# Editing a minibinder against a Fomitopsidaceae thioredoxin

The target is thioredoxin from Fomitopsidaceae.

Target sequence: MTPVFRQSRPQVRSFHSTLRRDEIIKQANAETFRKAISNKDRTVIVDFYADWCQPCKVLAPVLEKVVKNPEMKTSTGTPVDLVTVNADEEADLAAEFDVRALPTVMAFREGKPVGKFAGAFPEADVRAFVERV

Starting binder: QIEALKEKADEINERYADKAFELSVSLREGGHIYFGLILFEVDEELERLFNEALDEFIEFFEEVMAQ

Co-folded model of the target and the binder:
């Protein structure tokens, strides 16, 4: 009895949407922040907050909802991630980016700011901001 | 108090009408006063002007709320 050996070489392209992730990093330290914003393929939305800031608590769930929307695209078509930074814990970061009011949200692309807002906005305005950066 | 803040916001918005930012003031549930300033383009001059407008409004806000 001679066993017949069959070989198959499936050509599988495993392109997946890892470059279009809705990554959310909460309470980032400076190392995590700098690594996140230097990404060349995505736009990173950074939320500077503090625990005593009530408008920050209103904005946070709105930002999460907007970033988690799989149809969310910037003006350049990049996917978006969310990073949150506690401004009291990371005072040097807040000072470096001249955060003067909370919440302050900044959009980064390739390590550079491409948009900014201070204050809490309703969901429609946050979506418009992301779509325009 | 809210009317004075809105008048200040209008003054600032008129001063920077050609810039890529806008200051808004609203009264939210619970009687909290919220304000926000948004910038859609970032360069050194626009960020400087953004910070000047924000600082001016914050100083006025603090003066109004201290009364």
């Amino acid at each position: 009895m001679t066993p017949v050996f069959r070989q198959s070489r499936p050509q599988v392209r495993s392109f997946h949407s890892t470059l279009r992730r809705d990554e959310i990093i909460k309470q980032a330290n400076a190392e995590t922040f700098r690594k996140a914003i230097s990404n060349k393929d995505r736009t990173v939305i950074v939320d500077f907050y503090a625990d005593w800031c009530q408008p920050c608590k209103v904005l946070a769930p709105v930002l999460e909802k907007v970033v988690k929307n799989p149809e969310m695209k910037t003006s350049t078509g990049t996917p978006v991630d969310l990073v949150t930074v506690n401004a009291d814990e990371e005072a040097d970061l807040a000072a470096e980016f001249d955060v003067r009011a909370l919440p302050t949200v900044m959009a980064f692309r390739e390590g550079k700011p491409v948009g900014k807002f201070a204050g809490a906005f309703p969901e429609a305005d946050v979506r418009a901001f992301v779509e325009r950066v | 108090q809210i009317e004075a803040l809105k008048e200040k916001a209008d003054e600032i918005n008129e001063r920077y009408a050609d810039k890529a930012f806008e200051l808004s003031v609203s009264l939210r549930e619970g009687g909290h006063i919220y304000f926000g300033l948004i910038l859609f383009e970032v360069d050194e001059e626009l960020e400087r002007l953004f910070n000047e407008a924000l600082d001016e409004f914050i100083e006025f806000f603090e003066e109004v709320m201290a009364q």

All structures and binding effects here are model predictions, not experimental measurements.

## The binder's second strand and the loop after it

Binder Ile38 rests on the target's Phe117, Phe121 and Phe129, Leu39 pairs its backbone with target Lys116, and Phe40 meets target Phe129 and Arg132. What do I38K, L39Y and F40V do?

Prediction: The variant binds worse and cannot be placed reliably. A charge among aromatic rings may be costly, though any of the edits could be responsible.

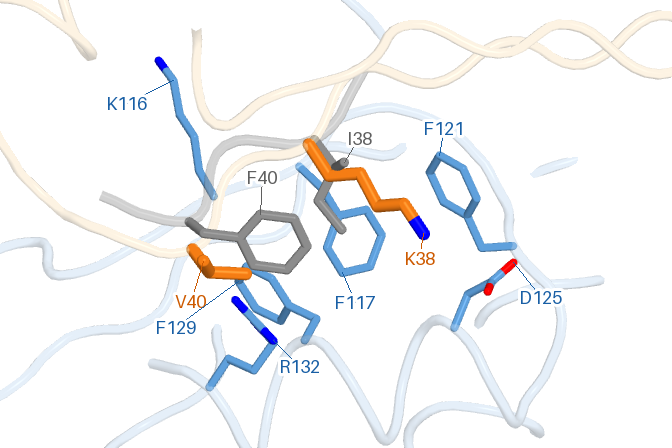
I38K and F40V near target Phe117, Phe121, Phe129 and Arg132, with old side chains gray, new ones orange and target residues blue. Only one of the repeated predictions is pictured each time, with dashes for its possible hydrogen bonds; a bond that most other predictions lack is treated as absent in the text.

What if the same Ile38 and Phe40 instead undergo I38S and F40L?

Prediction: The pair is tolerated, with no clear gain, so the parent stays. Leu40 keeps the old contacts, while Ser38 only grazes the target. A new backbone hydrogen bond from binder Phe35 to target Ala120 may offset the lost packing.

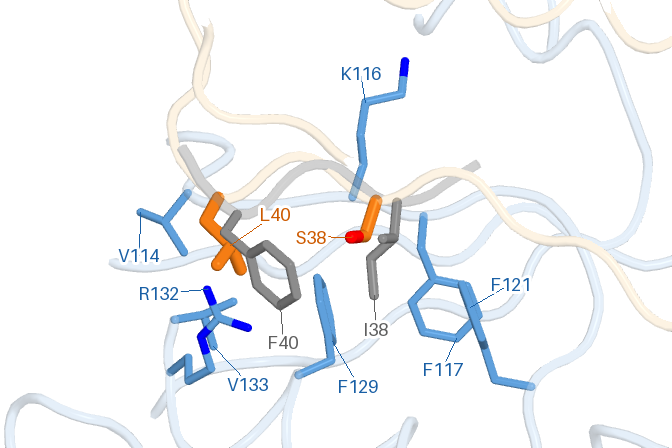
F40L and I38S near target Phe117, Phe129 and Arg132.

Beyond those two positions, binder Val42 lies against target Pro113, Val114 and Gly115. How do I38M, F40P and V42W fare?

Prediction: The modelled interface improves greatly, and this becomes the parent. Met38 keeps the aromatic contacts and reaches target Asp125, Pro40 holds Phe129 and Arg132, and Trp42 extends to target Met106 and Lys116. Flexible methionine, loop-stiffening proline and broad tryptophan could each help.

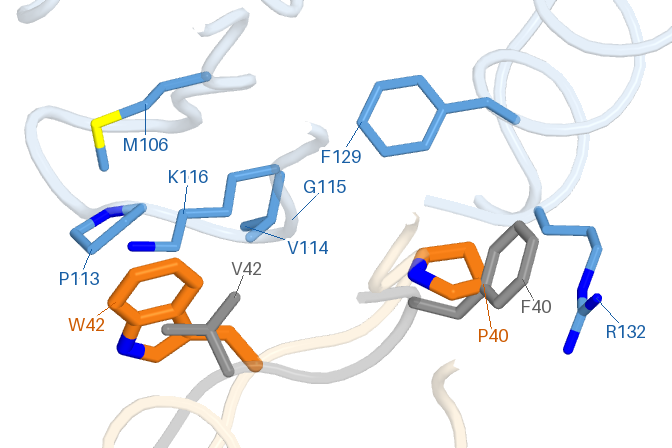
V42W and F40P beside target Met106, Pro113, Val114, Phe129 and Arg132.

Binder Gly36 skims target Ala118, Gly119 and Phe121, and Met38 sits on the target's aromatic patch. What follows from G36I with M38Y?

Prediction: Binding is greatly diminished. Ile36 contacts target Ala120 and Phe121, and Tyr38 hydrogen-bonds to target Arg132, but binder Pro40 loses its contacts. The added bulk probably shifts the strand.

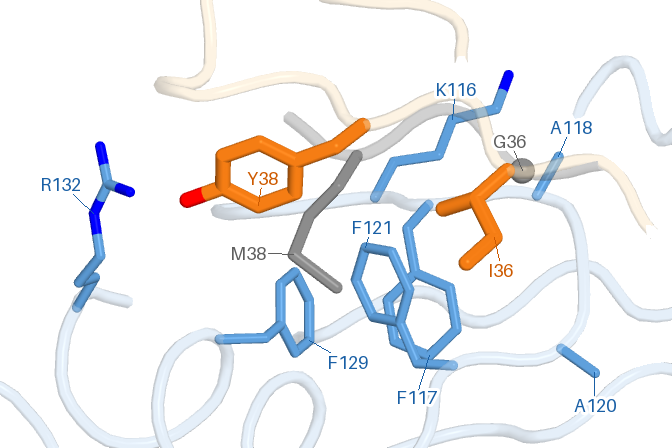
M38Y and G36I near target Ala120, Phe121, Phe129 and Arg132.

Binder Phe35 brushes target residues 118 to 120, while Leu37 and Leu39 make backbone bonds to target Ala118 and Lys116. What about F35V, L37V and L39R?

Prediction: This variant binds much worse, and its placement is uncertain. Arg39 may be repelled by Lys116, and the smaller valines may weaken the binder's own packing.

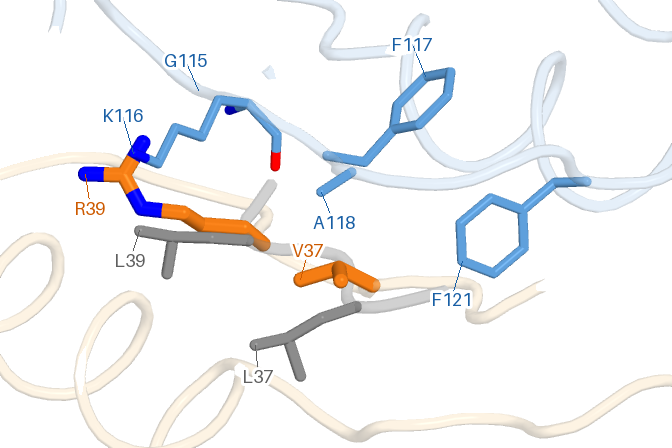
L37V and L39R, laid onto the parent's pose, near target Lys116 and Ala118.

## The binder's second helix and nearby strand and loops

Binder Phe21 has no steady target contact, and Glu47 forms a salt bridge with target Lys116 while lying near target Asp98. What is the effect of F21L and E47D?

Prediction: The pair is advantageous and is carried forward. Asp47 keeps the salt bridge, and its shorter side chain no longer approaches the like-charged Asp98, a plausible source of the gain. Leu21 stays off the target but could act indirectly. Binder Trp42 loses touch with Met106 and Lys116.

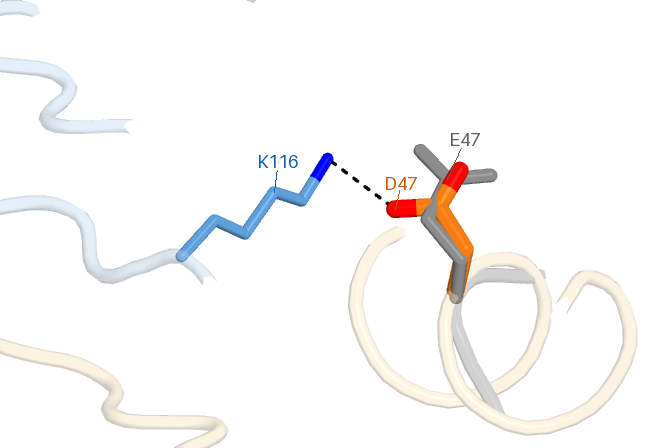
E47D beside target Lys116.

Binder Leu39 pairs with target Lys116, Pro40 meets target Phe129 and Arg132, and Phe50 covers target residues 116 to 118. How does a step with L39T, P40A and F50D turn out?

Prediction: It is severely damaging, leaving no dependable arrangement of the two proteins. Replacing a ring with a charge at position 50 likely removes hydrophobic cover from the paired strands, though the other edits may share the blame.

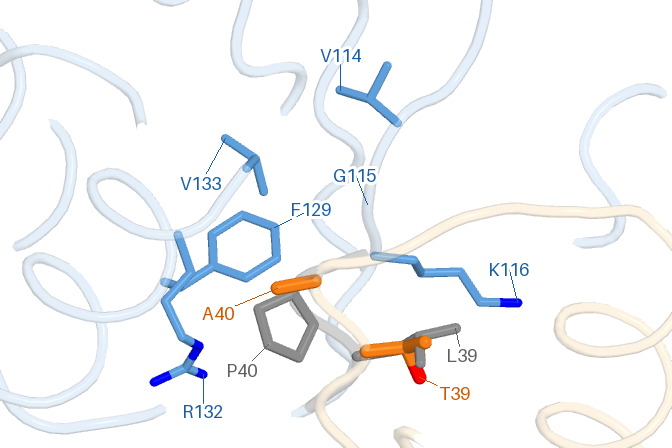
P40A and L39T near target Lys116, Phe129 and Arg132.

Binder Tyr34 leans on target Pro55 and Ala120, Pro40 on target Phe129 and Arg132, and Asp55 forms a salt bridge with target Arg100. What happens with Y34I, P40M and D55W?

Prediction: The modelled interface deteriorates. Met40 preserves the proline's contacts, but Ile34 only brushes Ala120 and Trp55 finds no steady partner. The lost ring packing and salt bridge are likely costs.

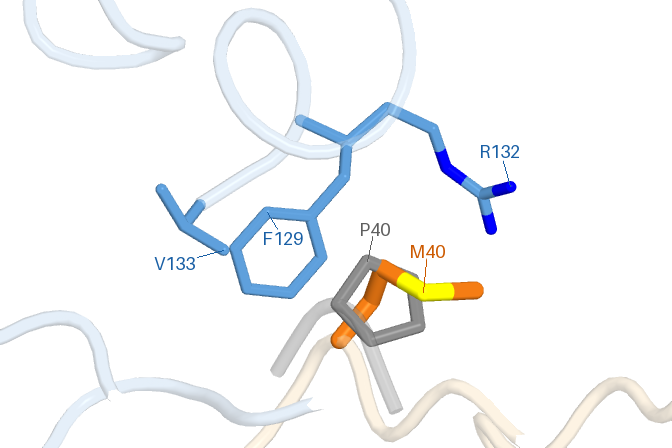
P40M near target Phe129, Arg132 and Val133.

Binder Phe35 touches the target only lightly, and Leu39 bonds to target Lys116 through its backbone. Where do F35T and L39D lead?

Prediction: They diminish binding sharply, and the model cannot settle on a complex. These hydrophobic side chains may support the binder's fold, and aspartate is generally a poor strand former.

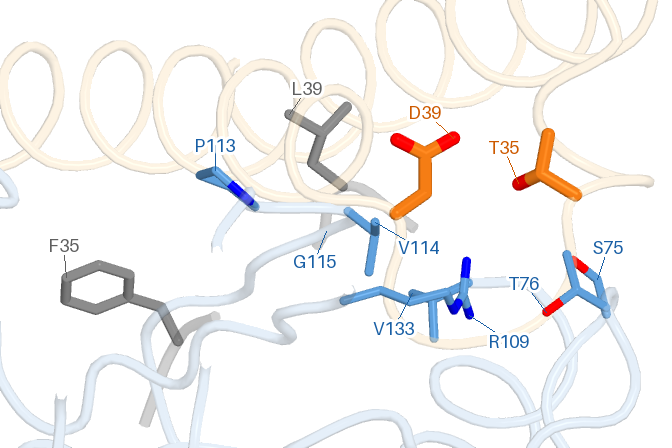
F35T and L39D, laid onto the parent's pose, with target Thr76, Arg109, Pro113 and Val114.

Binder Glu41 grazes target Val114 and Gly115, and Phe50 lies over target Lys116, Phe117 and Ala118. What comes of E41Y and F50R?

Prediction: The result binds far worse. Tyr41 remains peripheral, whereas Arg50 loses the packing with Phe117 and Ala118 and brings a positive charge beside Lys116. As with aspartate, a charge seems a poor substitute for this ring.

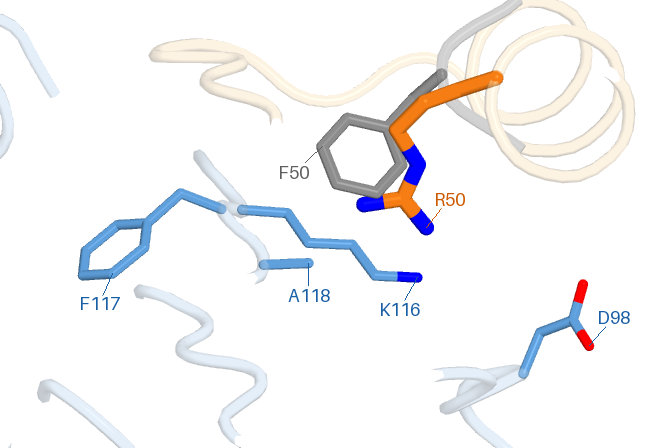
F50R near target Asp98, Lys116, Phe117 and Ala118.

Binder Leu37 and Leu39 pair with target Ala118 and Lys116, and Pro40 rests on target Phe129 and Arg132. How do the hydrophobic swaps L37F, L39I and P40M perform?

Prediction: The interface deteriorates markedly. The backbone bonds survive and Met40 keeps the old partners, although binder Met38 loses target Asp125. These contacts do little to explain so large a drop.

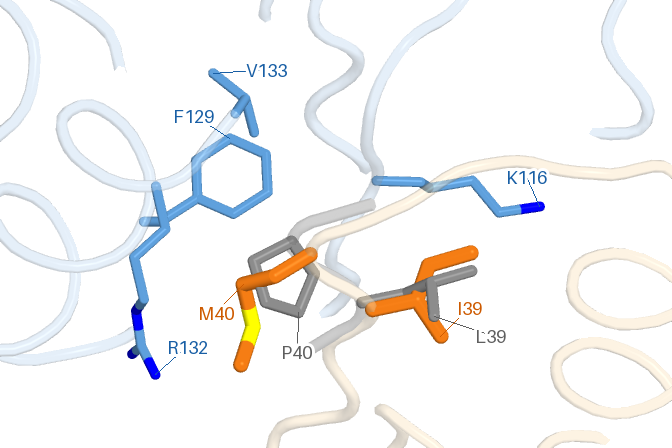
P40M and L39I near target Lys116, Phe129 and Arg132.

Binder Ala20 has no lasting target contact, while Tyr34 sits against target Pro55 and Ala120. What do A20G and Y34M bring?

Prediction: They diminish binding. Met34 only skims both partners, suggesting, as isoleucine did, that a flat ring fits better here. Gly20 remains off the target but might loosen its loop.

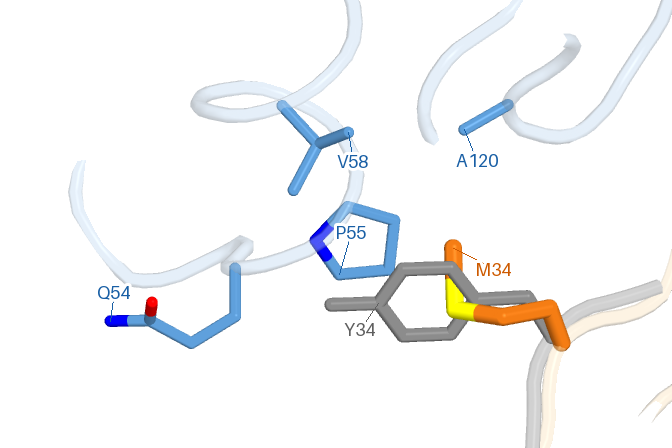
Y34M near target Gln54, Pro55, Val58 and Ala120.

Binder Phe35 lightly touches target residues 118 to 120, and Glu41 does the same at target Val114 and Gly115. What about F35Y with E41N?

Prediction: Binding is essentially unchanged, and the parent is retained. Both new residues stay at the margin. Tyrosine preserves the ring that valine and threonine lacked, which may be what position 35 needs.

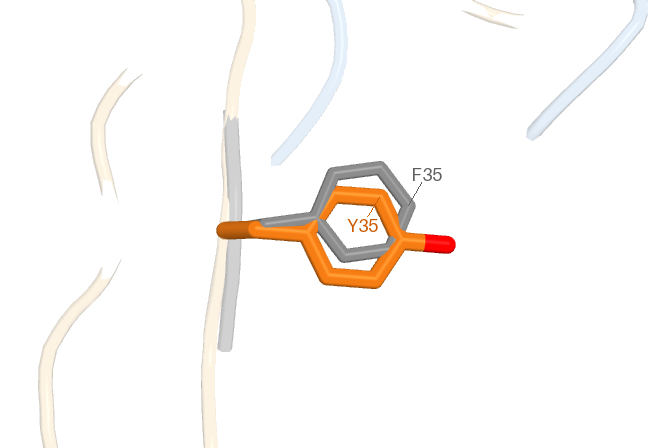
F35Y, with no target residue close enough to be drawn.

## Around the target's Arg100 and Lys116

Binder Phe50 covers target residues 116 to 118, and Asn51 lies against target Arg100 and hydrogen-bonds to Lys116. What results from F50D and N51Y?

Prediction: The step is highly damaging and yields no trustworthy complex. Position 50 again trades its ring for a charge, and tyrosine may be too large for the asparagine's polar niche.

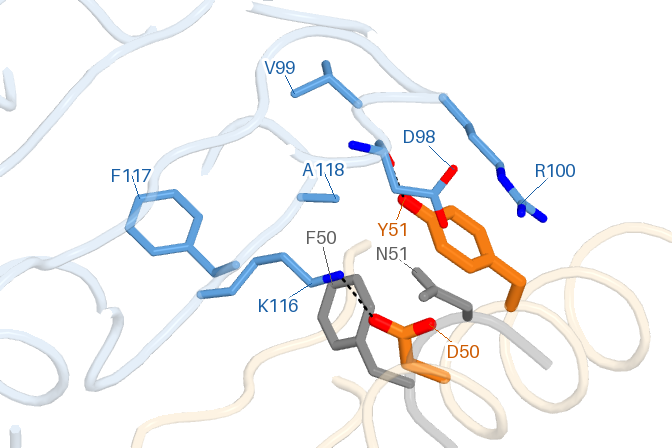
N51Y and F50D near target Asp98, Arg100, Lys116 and Phe117.

Binder Ser24 just reaches target Phe121, while Asn51 engages target Arg100 and Lys116. How do S24I and N51V compare with the parent?

Prediction: They bind worse. Ile24 gains packing against Phe121, but Val51 makes only faint contact with its charged neighbours. Its side chain cannot hydrogen-bond, which probably outweighs the gain.

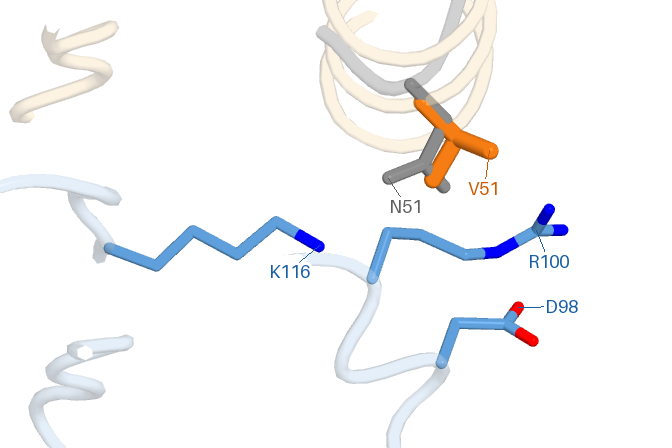
N51V near target Asp98, Arg100 and Lys116.

Binder Leu39 pairs with target Lys116, and Leu54 rests on target Ala118. What follows L39F and L54M?

Prediction: The modelled interface deteriorates badly. Phe39 keeps the backbone bond, but Met54 only grazes Ala118, and binder Met38 loses target Asp125. Leucine's shape may matter for seating the helix against the strand.

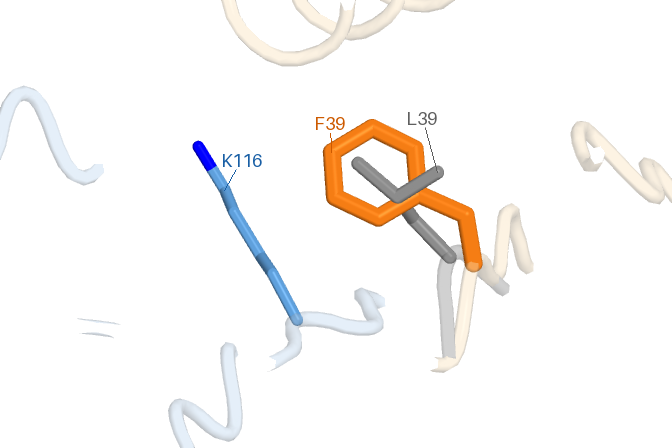
L39F beside target Lys116.

Binder Phe35 skims target residues 118 to 120, and Ile58 skims target Arg100 and Ala101. What do F35Q and I58M do?

Prediction: Binding is strongly diminished, with no reliable placement on the target. Since neither original residue makes much target contact, the cost may lie within the binder's fold.

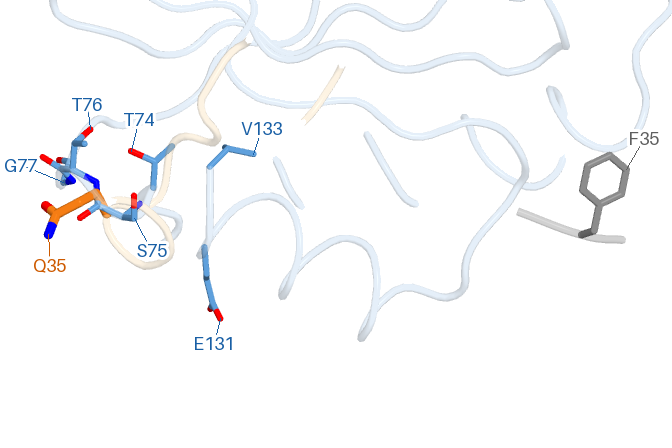
F35Q, laid onto the parent's pose, with target Thr74, Ser75, Thr76 and Glu131.

## The binder's strands near the target's Phe121

Binder Ser24 makes slight contact with target Phe121, and Ser26 has no steady partner. What is the effect of S24K and S26I?

Prediction: The pair boosts binding and becomes the parent. Lys24 lies along Phe121 and forms a salt bridge with target Asp125, while Ile26 meets target Phe121 and Pro122. The longer side chains apparently recruit the first strand into the interface, though their separate shares are unknown.

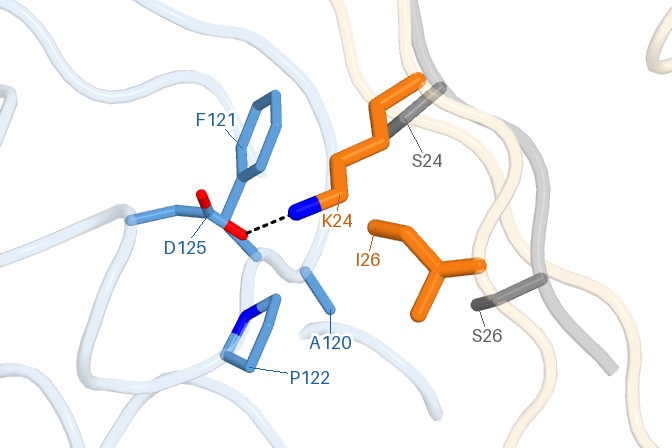
S24K and S26I near target Phe121, Pro122 and Asp125.

Binder Glu22 brushes target Phe121 and Arg132, and Gly36 brushes target Ala118, Gly119 and Phe121. How do E22I and G36L fare?

Prediction: This variant binds much worse. Ile22 only grazes Arg132. Leu36 presses on target residues 119 to 121, while binder Lys24 and Ile26 lose Phe121. As with isoleucine, a side chain at position 36 seems to displace other contacts.

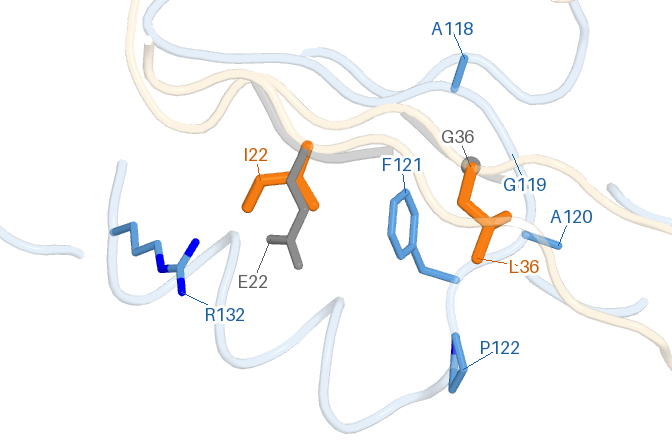
G36L and E22I near target Gly119, Ala120, Phe121 and Arg132.

## What this target wants from a binder

The best design carries F21L, S24K, S26I, I38M, F40P, V42W and E47D. It is predicted to bind far better than the start, with a confidently modelled interface.

Final binder: QIEALKEKADEINERYADKALELKVILREGGHIYFGLMLPEWDEELDRLFNEALDEFIEFFEEVMAQ

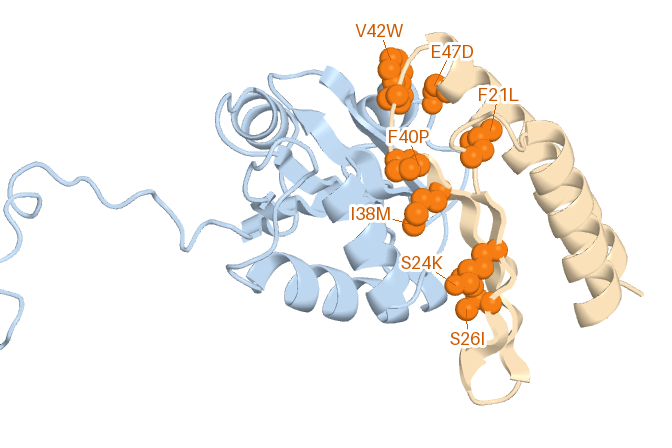
The final complex, with the target pale blue, the binder pale orange and side chains that differ from the start as orange spheres.

The predictions favor a binder strand that pairs with target Ala118 and Lys116 through Leu37 and Leu39. Beside it, they favor flexible, hydrophobic Met38 on the target's aromatic patch, Pro40 against Arg132, and broad Trp42 over Pro113 and Val114. Binder Tyr34 supplies a ring for target Pro55, while Lys24 and Ile26 cover target Phe121 and add a salt bridge to Asp125.

On the binder's helix, they favor hydrophobic Phe50 and Leu54 over the target strand, short acidic side chains at 47 and 55 for target Lys116 and Arg100, and hydrogen-bonding Asn51 among those charges.

They disfavor bulk at binder position 36, charge at 50, loss of the rings at 34 and 35, and replacement of Leu39 or Asn51. Every step combines edits, so these preferences are inferences from groups of changes.